Interviewer: The target is a DUF4412 domain-containing protein from Planctomycetia, possibly one domain of it.

Target sequence: MPLKAPTLLLLLASPVCAAGSYKEAPQEVELTINGEKHLLMEGQASRIEVNGRAVSARVVRRPASTLKVDRFTFTYPSSFSLLKSQDGGDSSASWMLKGKKCQLTIHRKDKSTTLEFLTEHMSEFYKGISDVKRVREKSVSLTCGSRTVKGVRFLMDTKREGTNYQDYFQLPVKSERYNYFLVVHAKPGDTEADQAKDMLASTLQ

Starting nanobody, numbered sequentially: DVQLQESGGGLVQAGGSLRLSCAASGSKIEVFNVGWWRQAPGKEREFVARIYILGYKELADSVKGRFTISIDSAENTLALQMNRLKPEDTAVYYCFAYSRKEYWGQGTQVTVSS

The two are predicted to dock like this:
């Protein structure tokens, strides 16, 4: 009878947030089992020996990555590039997730900052951009299990780029010092942006 | 509350450059929308440039490409770099901060001669 490999060992190798953005190509991975080292190519099935038995093993990157923002952990699609910035001294920072045609940014701001303050002049700001023909303000929400996070959408018709939006949410996380906000830039119907919003929202339970 | 003090104004020839600075005290500048307005003799105060709290920058059409606005968080200052100055830029320049109320500096005179 052919030997069947009864165990698939999975090692999650996720990119960790660092200065600047990056994407990782498939790589050779060193897996240690019972003190023995095995070299595998990411995404390929390999035969390795464990306790004198041959097993089939494959290491894959999960389709989701995690982002640590202070004490909070968020999930986002691994296809996104991550860029961190700290522009406002100790209290302000941002984490930008850049997709192919969309961008999601988490902003940390002082506790005194409200969603209303962030958004109250933004229609006028967007109307001032020369390529923008029209701005409409709408309510928008994220669904996090049983909880709904309400936000503001600025829907912009442009001369050259078609219609796009900017969504603003205050993230429902507890912090004594900070408020956290999500800003989403995408086109209506962008499934990449929708997936990323859903993945982030799944961690806000 | 925040107190704002401008500096860097003066007399300059057309085509020249000036850098205005606004020192903030009493609060961190990073918690405000901040900017610059100006008032020429006999005219209403007009918008020049602004930085929103999320870092978006807005400039009046008359100064786009010539003026640059920036924050130095370590020094708690707002700056306006003014290049290729024109006589029409002659005005008192005011530093401005906003959260729930408006805070204004005392102004600094910029005079651009032909």
């Amino acid at each position: 009878m052919p030997l069947k490999a009864p165990t698939l060992l999975l090692l999650l190798a996720s990119p960790v947030c660092a200065a600047g953005s990056y994407k990782e190509a498939p790589q050779e991975v060193e897996l240690t089992i019972n003190g023995e080292k095995h070299l595998l190519m990411e995404g390929q099935a390999s035969r390795i020996e464990v306790n004198g038995r041959a097993v089939s093993a494959r290491v894959v990157r999960r389709p989701a990555s995690t982002l640590k923002v202070d004490r909070f952990t968020f999930t986002y699609p691994s296809s996104f590039s991550l860029l961190k910035s700290q522009d406002g001294g100790d209290s302000s920072a941002s984490w930008m997730l850049k997709g192919k045609k969309c961008q999601l940014t988490i902003h940390r701001k002082d506790k005194s900052t409200t969603l209303e303050f962030l958004t109250e002049h933004m229609s006028e700001f967007y109307k001032g951009i020369s390529d923008v023909k029209r701005v409409r303000e709408k309510s928008v929400s994220l669904t996090c299990g049983s909880r709904t996070v309400k936000g503001v959408r600025f829907l912009m018709d442009t001369k050259r780029e078609g219609t796009n939006y900017q969504d603003y949410f205050q993230l429902p996380v507890k912090s004594e010092r900070y408020n956290y906000f999500l800003v989403v830039h995408a086109k209506p119907g962008d499934t990449e942006a929708d997936q990323a919003k859903d993945m982030l929202a799944s961690t806000l339970q | 509350d925040v107190q704002l003090q401008e500096s860097g104004g003066g007399l300059v020839q057309a085509g020249g450059s000036l850098r205005l600075s606004c020192a903030a005290s009493g609060s961190k500048i990073e918690v405000f929308n901040v900017g610059w307005w100006r008032q020429a003799p006999g005219k209403e105060r007009e918008f020049v440039a602004r930085i929103y709290i999320l870092g978006y920058k807005e400039l009046a059409d008359s100064v786009k490409g010539r003026f640059t606005i920036s924050i130095d968080s370590a020094e708690n200052t707002l700056a306006l770099q003014m290049n290729r100055l024109k006589p029409e830029d002659t005005a008192v320049y005011y530093c401005f901060a906003y959260s729930r109320k408006e805070y204004w500096g005392q102004g600094t005179q910029v005079t651009v001669s032909s």

Designer: Every structure and outcome here comes from computational prediction, with nothing measured in an assay.

Interviewer: The first step is F32->Y in the binder's CDR1, where F32 grazes target F117. Is it predicted to be an improvement?

Designer: No, a large step backward. The model cannot place the variant confidently. The old contact is too slight to explain why an added hydroxyl costs so much.

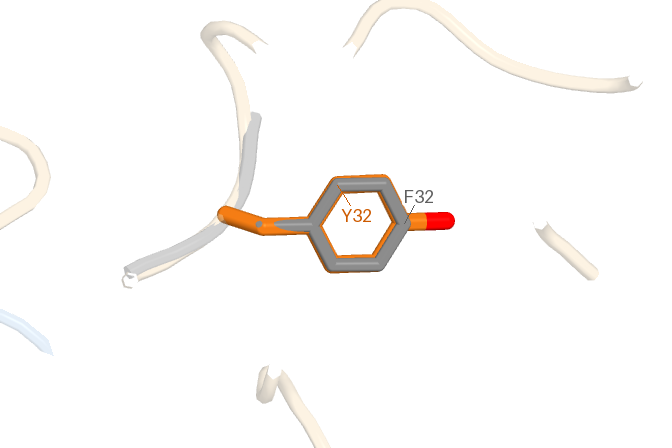
F32->Y laid onto the parent's pose, with the old side chain gray, the new one orange, and no target residue (otherwise blue) close enough to draw. Here and below, any dashes link polar atoms that lie close in one sampled model; the text goes by what most predictions agree on, which may be fewer bonds.

Interviewer: In CDR2, L54 rests against target H107, K109, L118 and Y168. In CDR3, Y98 contacts target F117 and hydrogen-bonds to E120. Does L54->F/Y98->K strengthen the hold?

Designer: No, predicted binding gets much weaker, with no reliable pose. Either the bulkier ring at 54 or the lost ring at 98 could be responsible.

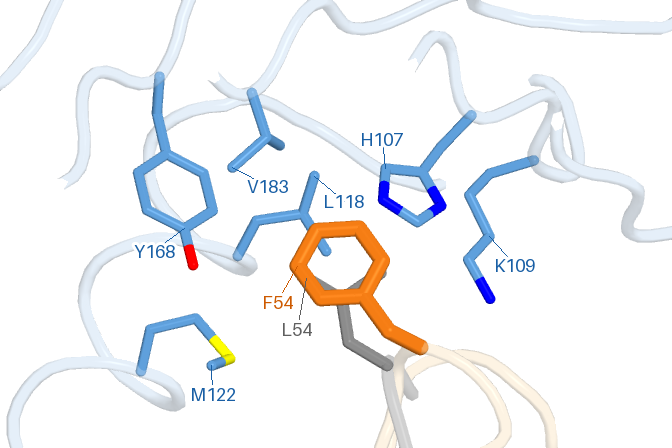
L54->F with target H107, K109, L118 and Y168.

Interviewer: S99 in CDR3 only brushes target F117. With S99->Q, is binding stronger or weaker?

Designer: Stronger, by prediction, so this becomes the parent sequence. Q99 lies against F117, probably because its longer side chain reaches a surface serine hardly can.

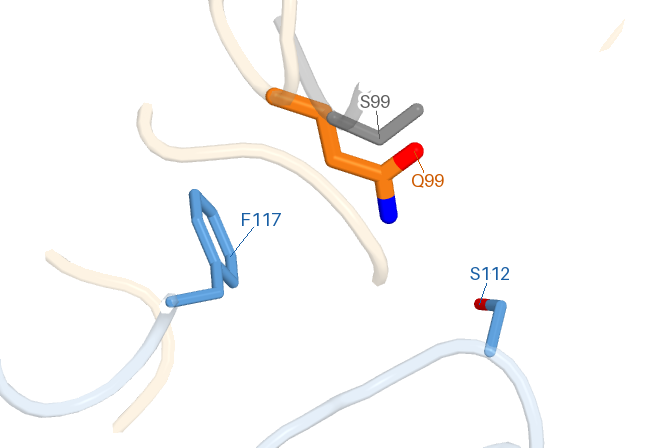
S99->Q with target S112 and F117.

Interviewer: I29 in CDR1 has no lasting contact, while L54 meets target H107, L118 and Y168. If the parent sequence acquires I29->E/L54->F, which way does binding move?

Designer: Sharply downward, the model says. E29 reaches target S112 and F54 adds K109 and M122, but the binder shifts, and its V31, N33 and I53 lose contacts with target D110, F117 and T113. New contacts need not mean a better fit.

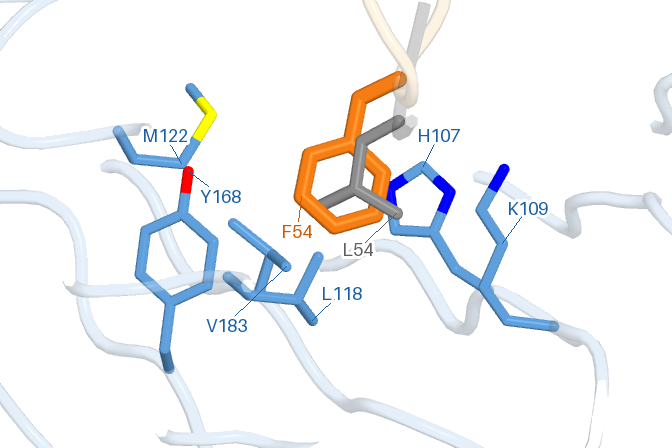
L54->F with target H107, K109, L118, M122 and Y168.

Interviewer: Characterise L54->F/Y56->L. Beside L54's pocket, CDR2's Y56 lies on target M122 and F125.

Designer: Severely impaired predicted binding, without a dependable pose. Leucine may cover that hydrophobic helix surface less well than tyrosine, though F54 could account for the loss.

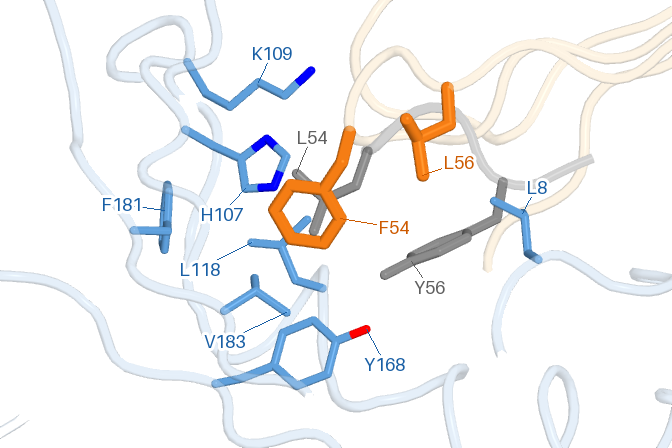
L54->F/Y56->L with target residues including H107, L118, Y168 and F181.

Interviewer: Does F32->Q, replacing the ring that skims target F117, improve on the parent sequence?

Designer: No, it is a large predicted setback. Q32 still skims F117, but the pose moves: binder N33 and Y98 leave F117, and I53 leaves target T113. Since tyrosine also fares badly, F32 may support the loop's shape.

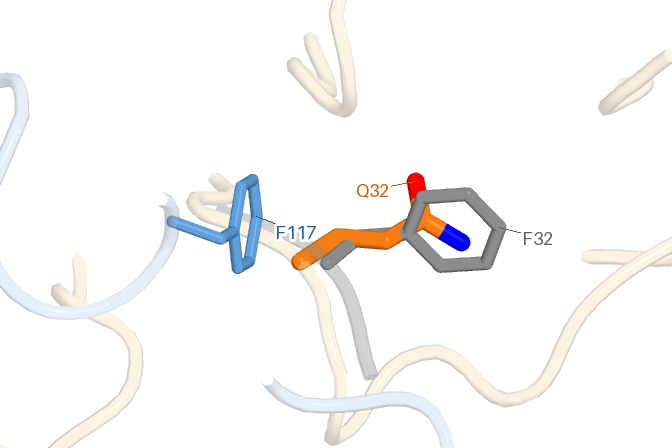
F32->Q with target F117.

Interviewer: N33 in CDR1 touches target F117, and R50 in CDR2 has no stable partner. Does N33->E/R50->K tighten the grip?

Designer: Yes, it strengthens predicted binding, and both substitutions are kept. E33 sits against target H121 and hydrogen-bonds to it, while K50 remains unpartnered. Binder Y98 settles against target E120, though I53 loses T113. The histidine bond is a plausible cause, but the two changes arrive together.

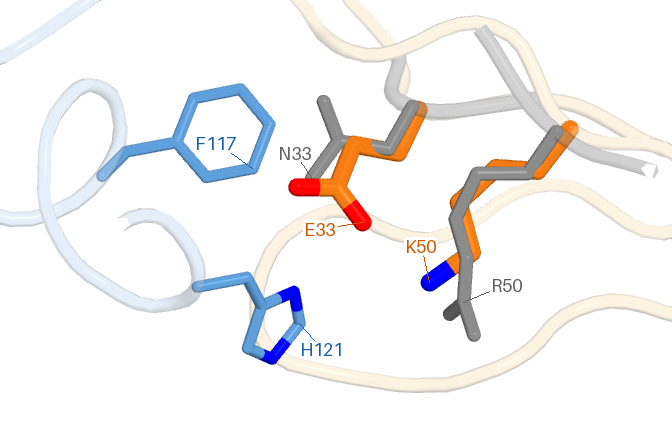
N33->E/R50->K with target F117 and H121.

Interviewer: CDR2's I53 contacts target F117 and L118 and makes a backbone hydrogen bond to K109. Y98 covers target F117, E120 and H121. Stronger or weaker with I53->T/Y98->I?

Designer: Far weaker in the prediction, which finds no convincing pose. Threonine offers less hydrophobic surface, and isoleucine cannot keep the hydrogen bond to E120. Either might matter.

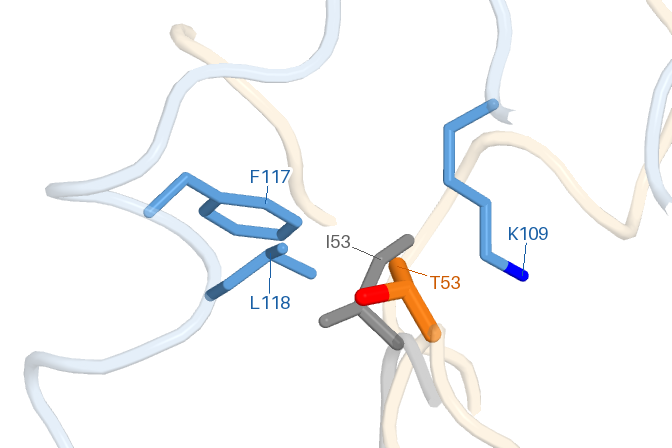
I53->T with target K109, F117 and L118.

Interviewer: Suppose Y98->K comes alone, replacing the tyrosine on target F117, E120 and H121. Where does binding go?

Designer: Steeply downward, most likely; the model cannot settle on a pose. Lysine could in principle pair with E120, but apparently charge cannot replace a broad ring bearing a hydroxyl.

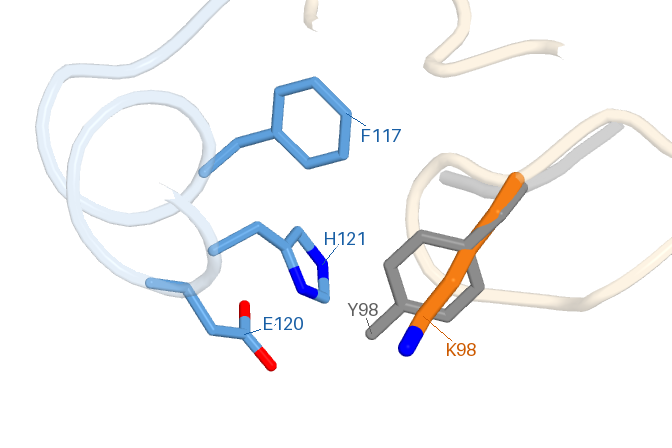
Y98->K with target F117, E120 and H121.

Interviewer: How would you characterise E33->L, at the glutamate bonded to target H121?

Designer: Impaired binding, as modelled. L33 makes only glancing contact with target F117 and H121 and cannot hydrogen-bond through its side chain. This single substitution suggests that E33's polar partnership contributes.

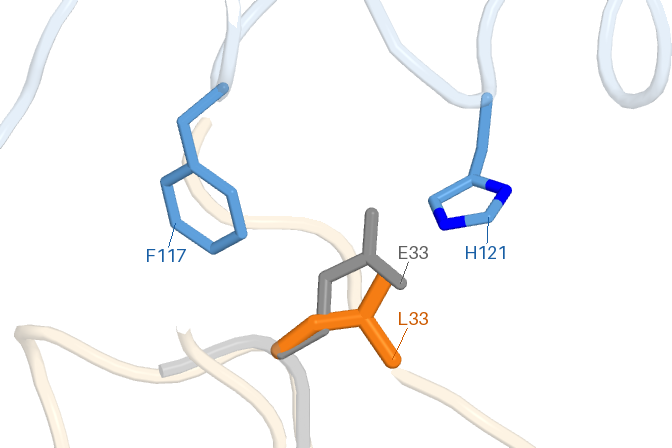
E33->L with target F117 and H121.

Interviewer: L54 still meets target H107, L118 and Y168, and Y56 meets M122 and F125. Is L54->N/Y56->R a predicted improvement?

Designer: No, a major step backward, with no trustworthy pose. Polar and charged side chains probably suit these largely hydrophobic patches poorly, though I cannot separate their effects.

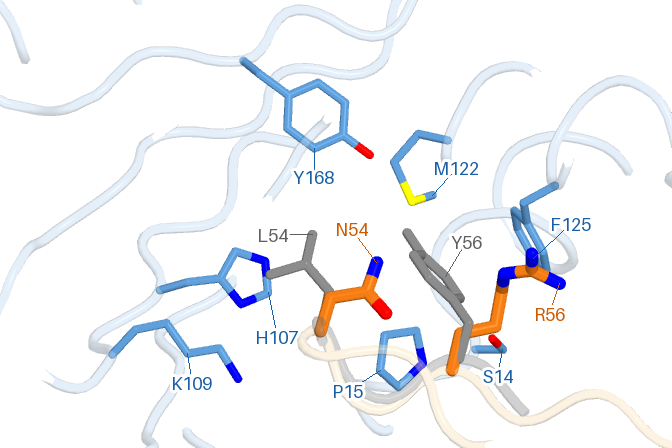
L54->N/Y56->R laid onto the parent's pose, with target residues including H107, M122, F125 and Y168.

Interviewer: CDR1's K28 hydrogen-bonds to target S91, and CDR2's Y52 rests on target F125. Does K28->H/Y52->R strengthen binding?

Designer: No, it is expected to weaken greatly. H28 loses S91, while R52 keeps F125 and binder E58 joins it there. Binder E33 loses target H121, and Y98 fits less closely against E120. Arginine may disturb that neighbouring cluster, but the lost S91 bond could also count.

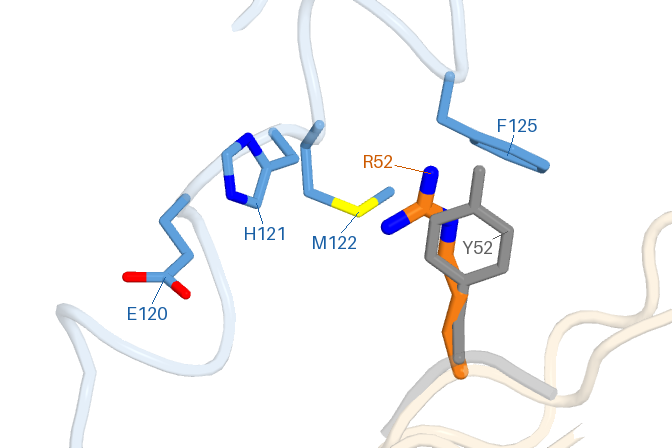
Y52->R with target E120, H121, M122 and F125.

Interviewer: E33 bonds to target H121, and Y98 to target E120. Is E33->D/Y98->H stronger or weaker?

Designer: Much weaker, computationally. D33 touches target F117 instead of H121, and H98 only grazes F117, E120 and H121, although binder I53 regains target T113. Both replacements are shorter, so reach seems to matter as well as chemistry.

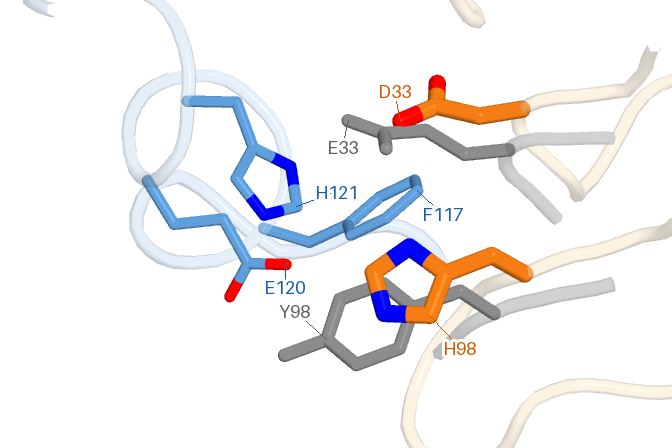
E33->D/Y98->H with target F117, E120 and H121.

Interviewer: Imagine L54->F/Y98->F, changing the leucine by target L118 and the tyrosine bonded to E120. Which direction?

Designer: Far downward in the model, with no secure pose. F98 lacks the hydroxyl for that bond. Every variant carrying F54 has fared badly, which hints at crowding, but each includes another substitution.

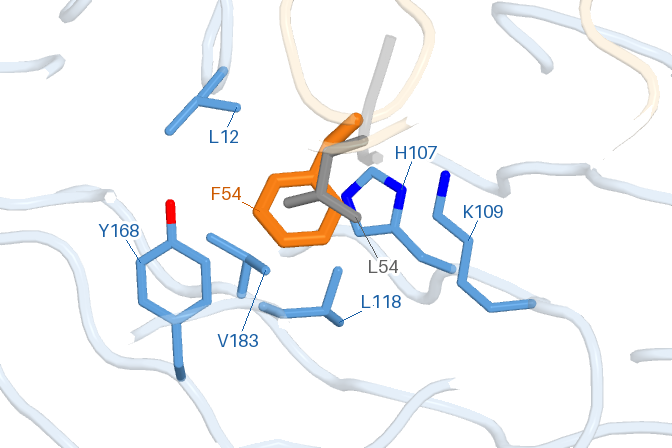
L54->F with target residues including H107, K109, L118 and Y168.

Interviewer: Neither E58 in CDR2 nor E102 in CDR3 now has a consistent target contact. Characterise E58->K/E102->K.

Designer: Improved predicted binding, so both enter the parent sequence. K58 just reaches target E124, K102 stays out of contact, and binder K50 gains a salt bridge to E124. Replacing nearby negative charge may free K50 for that pairing, though neither substitution is isolated.

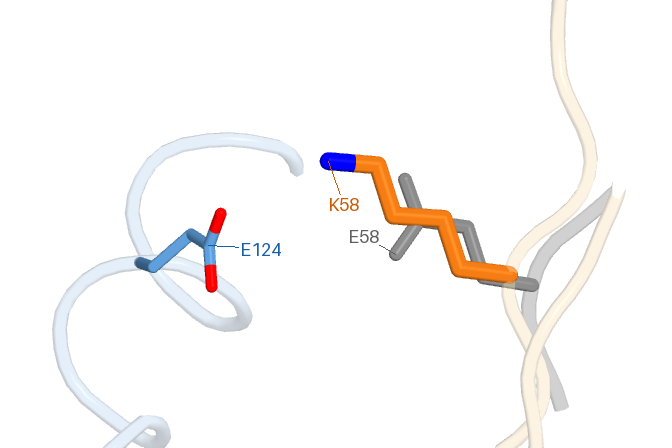
E58->K with target E124.

Interviewer: I53 meets target K109, F117 and L118, and L54 meets H107, L118 and Y168. Does I53->M/L54->K improve on the parent sequence?

Designer: No, predicted binding falls a long way, and the pose is uncertain. Lysine would bring positive charge into a partly hydrophobic pocket near target K109, and flexible methionine may fit less snugly. Their shares are unclear.

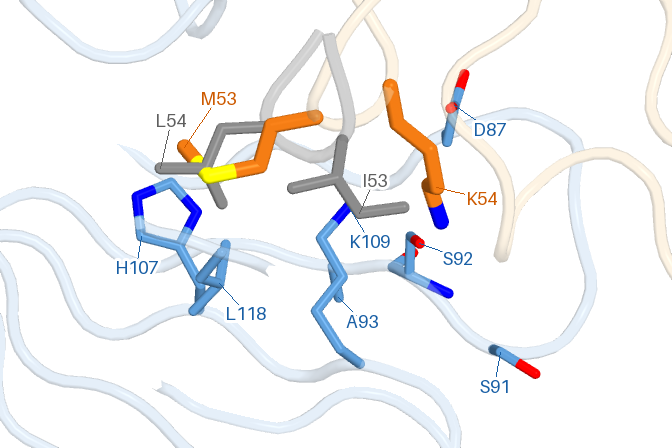
I53->M/L54->K laid onto the parent's pose, with target residues including H107, K109 and L118.

Interviewer: Which design comes out best overall?

Designer: The one carrying N33->E/R50->K/E58->K/S99->Q/E102->K. It is predicted to bind far better than the start, with a confidently modelled interface.

Its sequence: DVQLQESGGGLVQAGGSLRLSCAASGSKIEVFEVGWWRQAPGKEREFVAKIYILGYKKLADSVKGRFTISIDSAENTLALQMNRLKPEDTAVYYCFAYQRKKYWGQGTQVTVSS

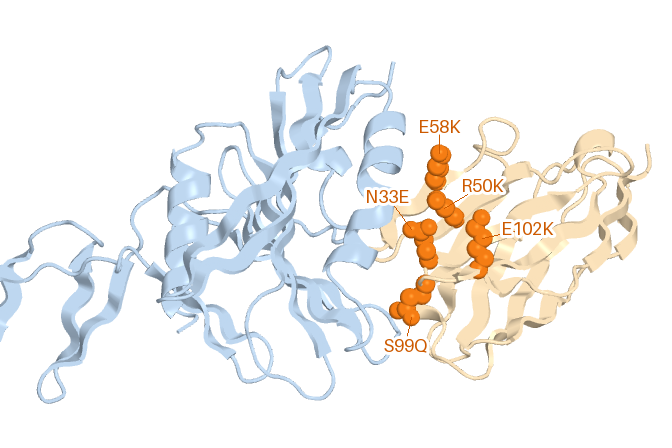
The final complex, with the target pale blue, the binder pale orange and the side chains that differ from the start as orange spheres.

Interviewer: What does this target want from a binder?

Designer: The predictions favor hydrophobic and aromatic cover along the target helix from F117 to F125, edged with polar partners. Binder I53 and L54 supply aliphatic side chains around target L118, with L54 reaching strand residues H107 and Y168. Binder Y52 and Y56 lay rings over target M122 and F125, and Y98 combines a ring on F117 with a hydrogen bond to E120.

Around that core, they favor glutamate at binder 33 for target H121, lysine at 50 for E124, and glutamine at 99, which in the final model touches F117 and hydrogen-bonds to S112. Binder E30 and V31 add contacts with target S91 and D110.

They argue against replacing binder F32 despite its slight contact, removing E33's polar group, or trading Y98 for lysine. With less certainty, since the evidence comes from paired substitutions, they also discourage extra bulk or polarity at 54, shorter side chains at 33 and 98, and positive charge at 52 or 56.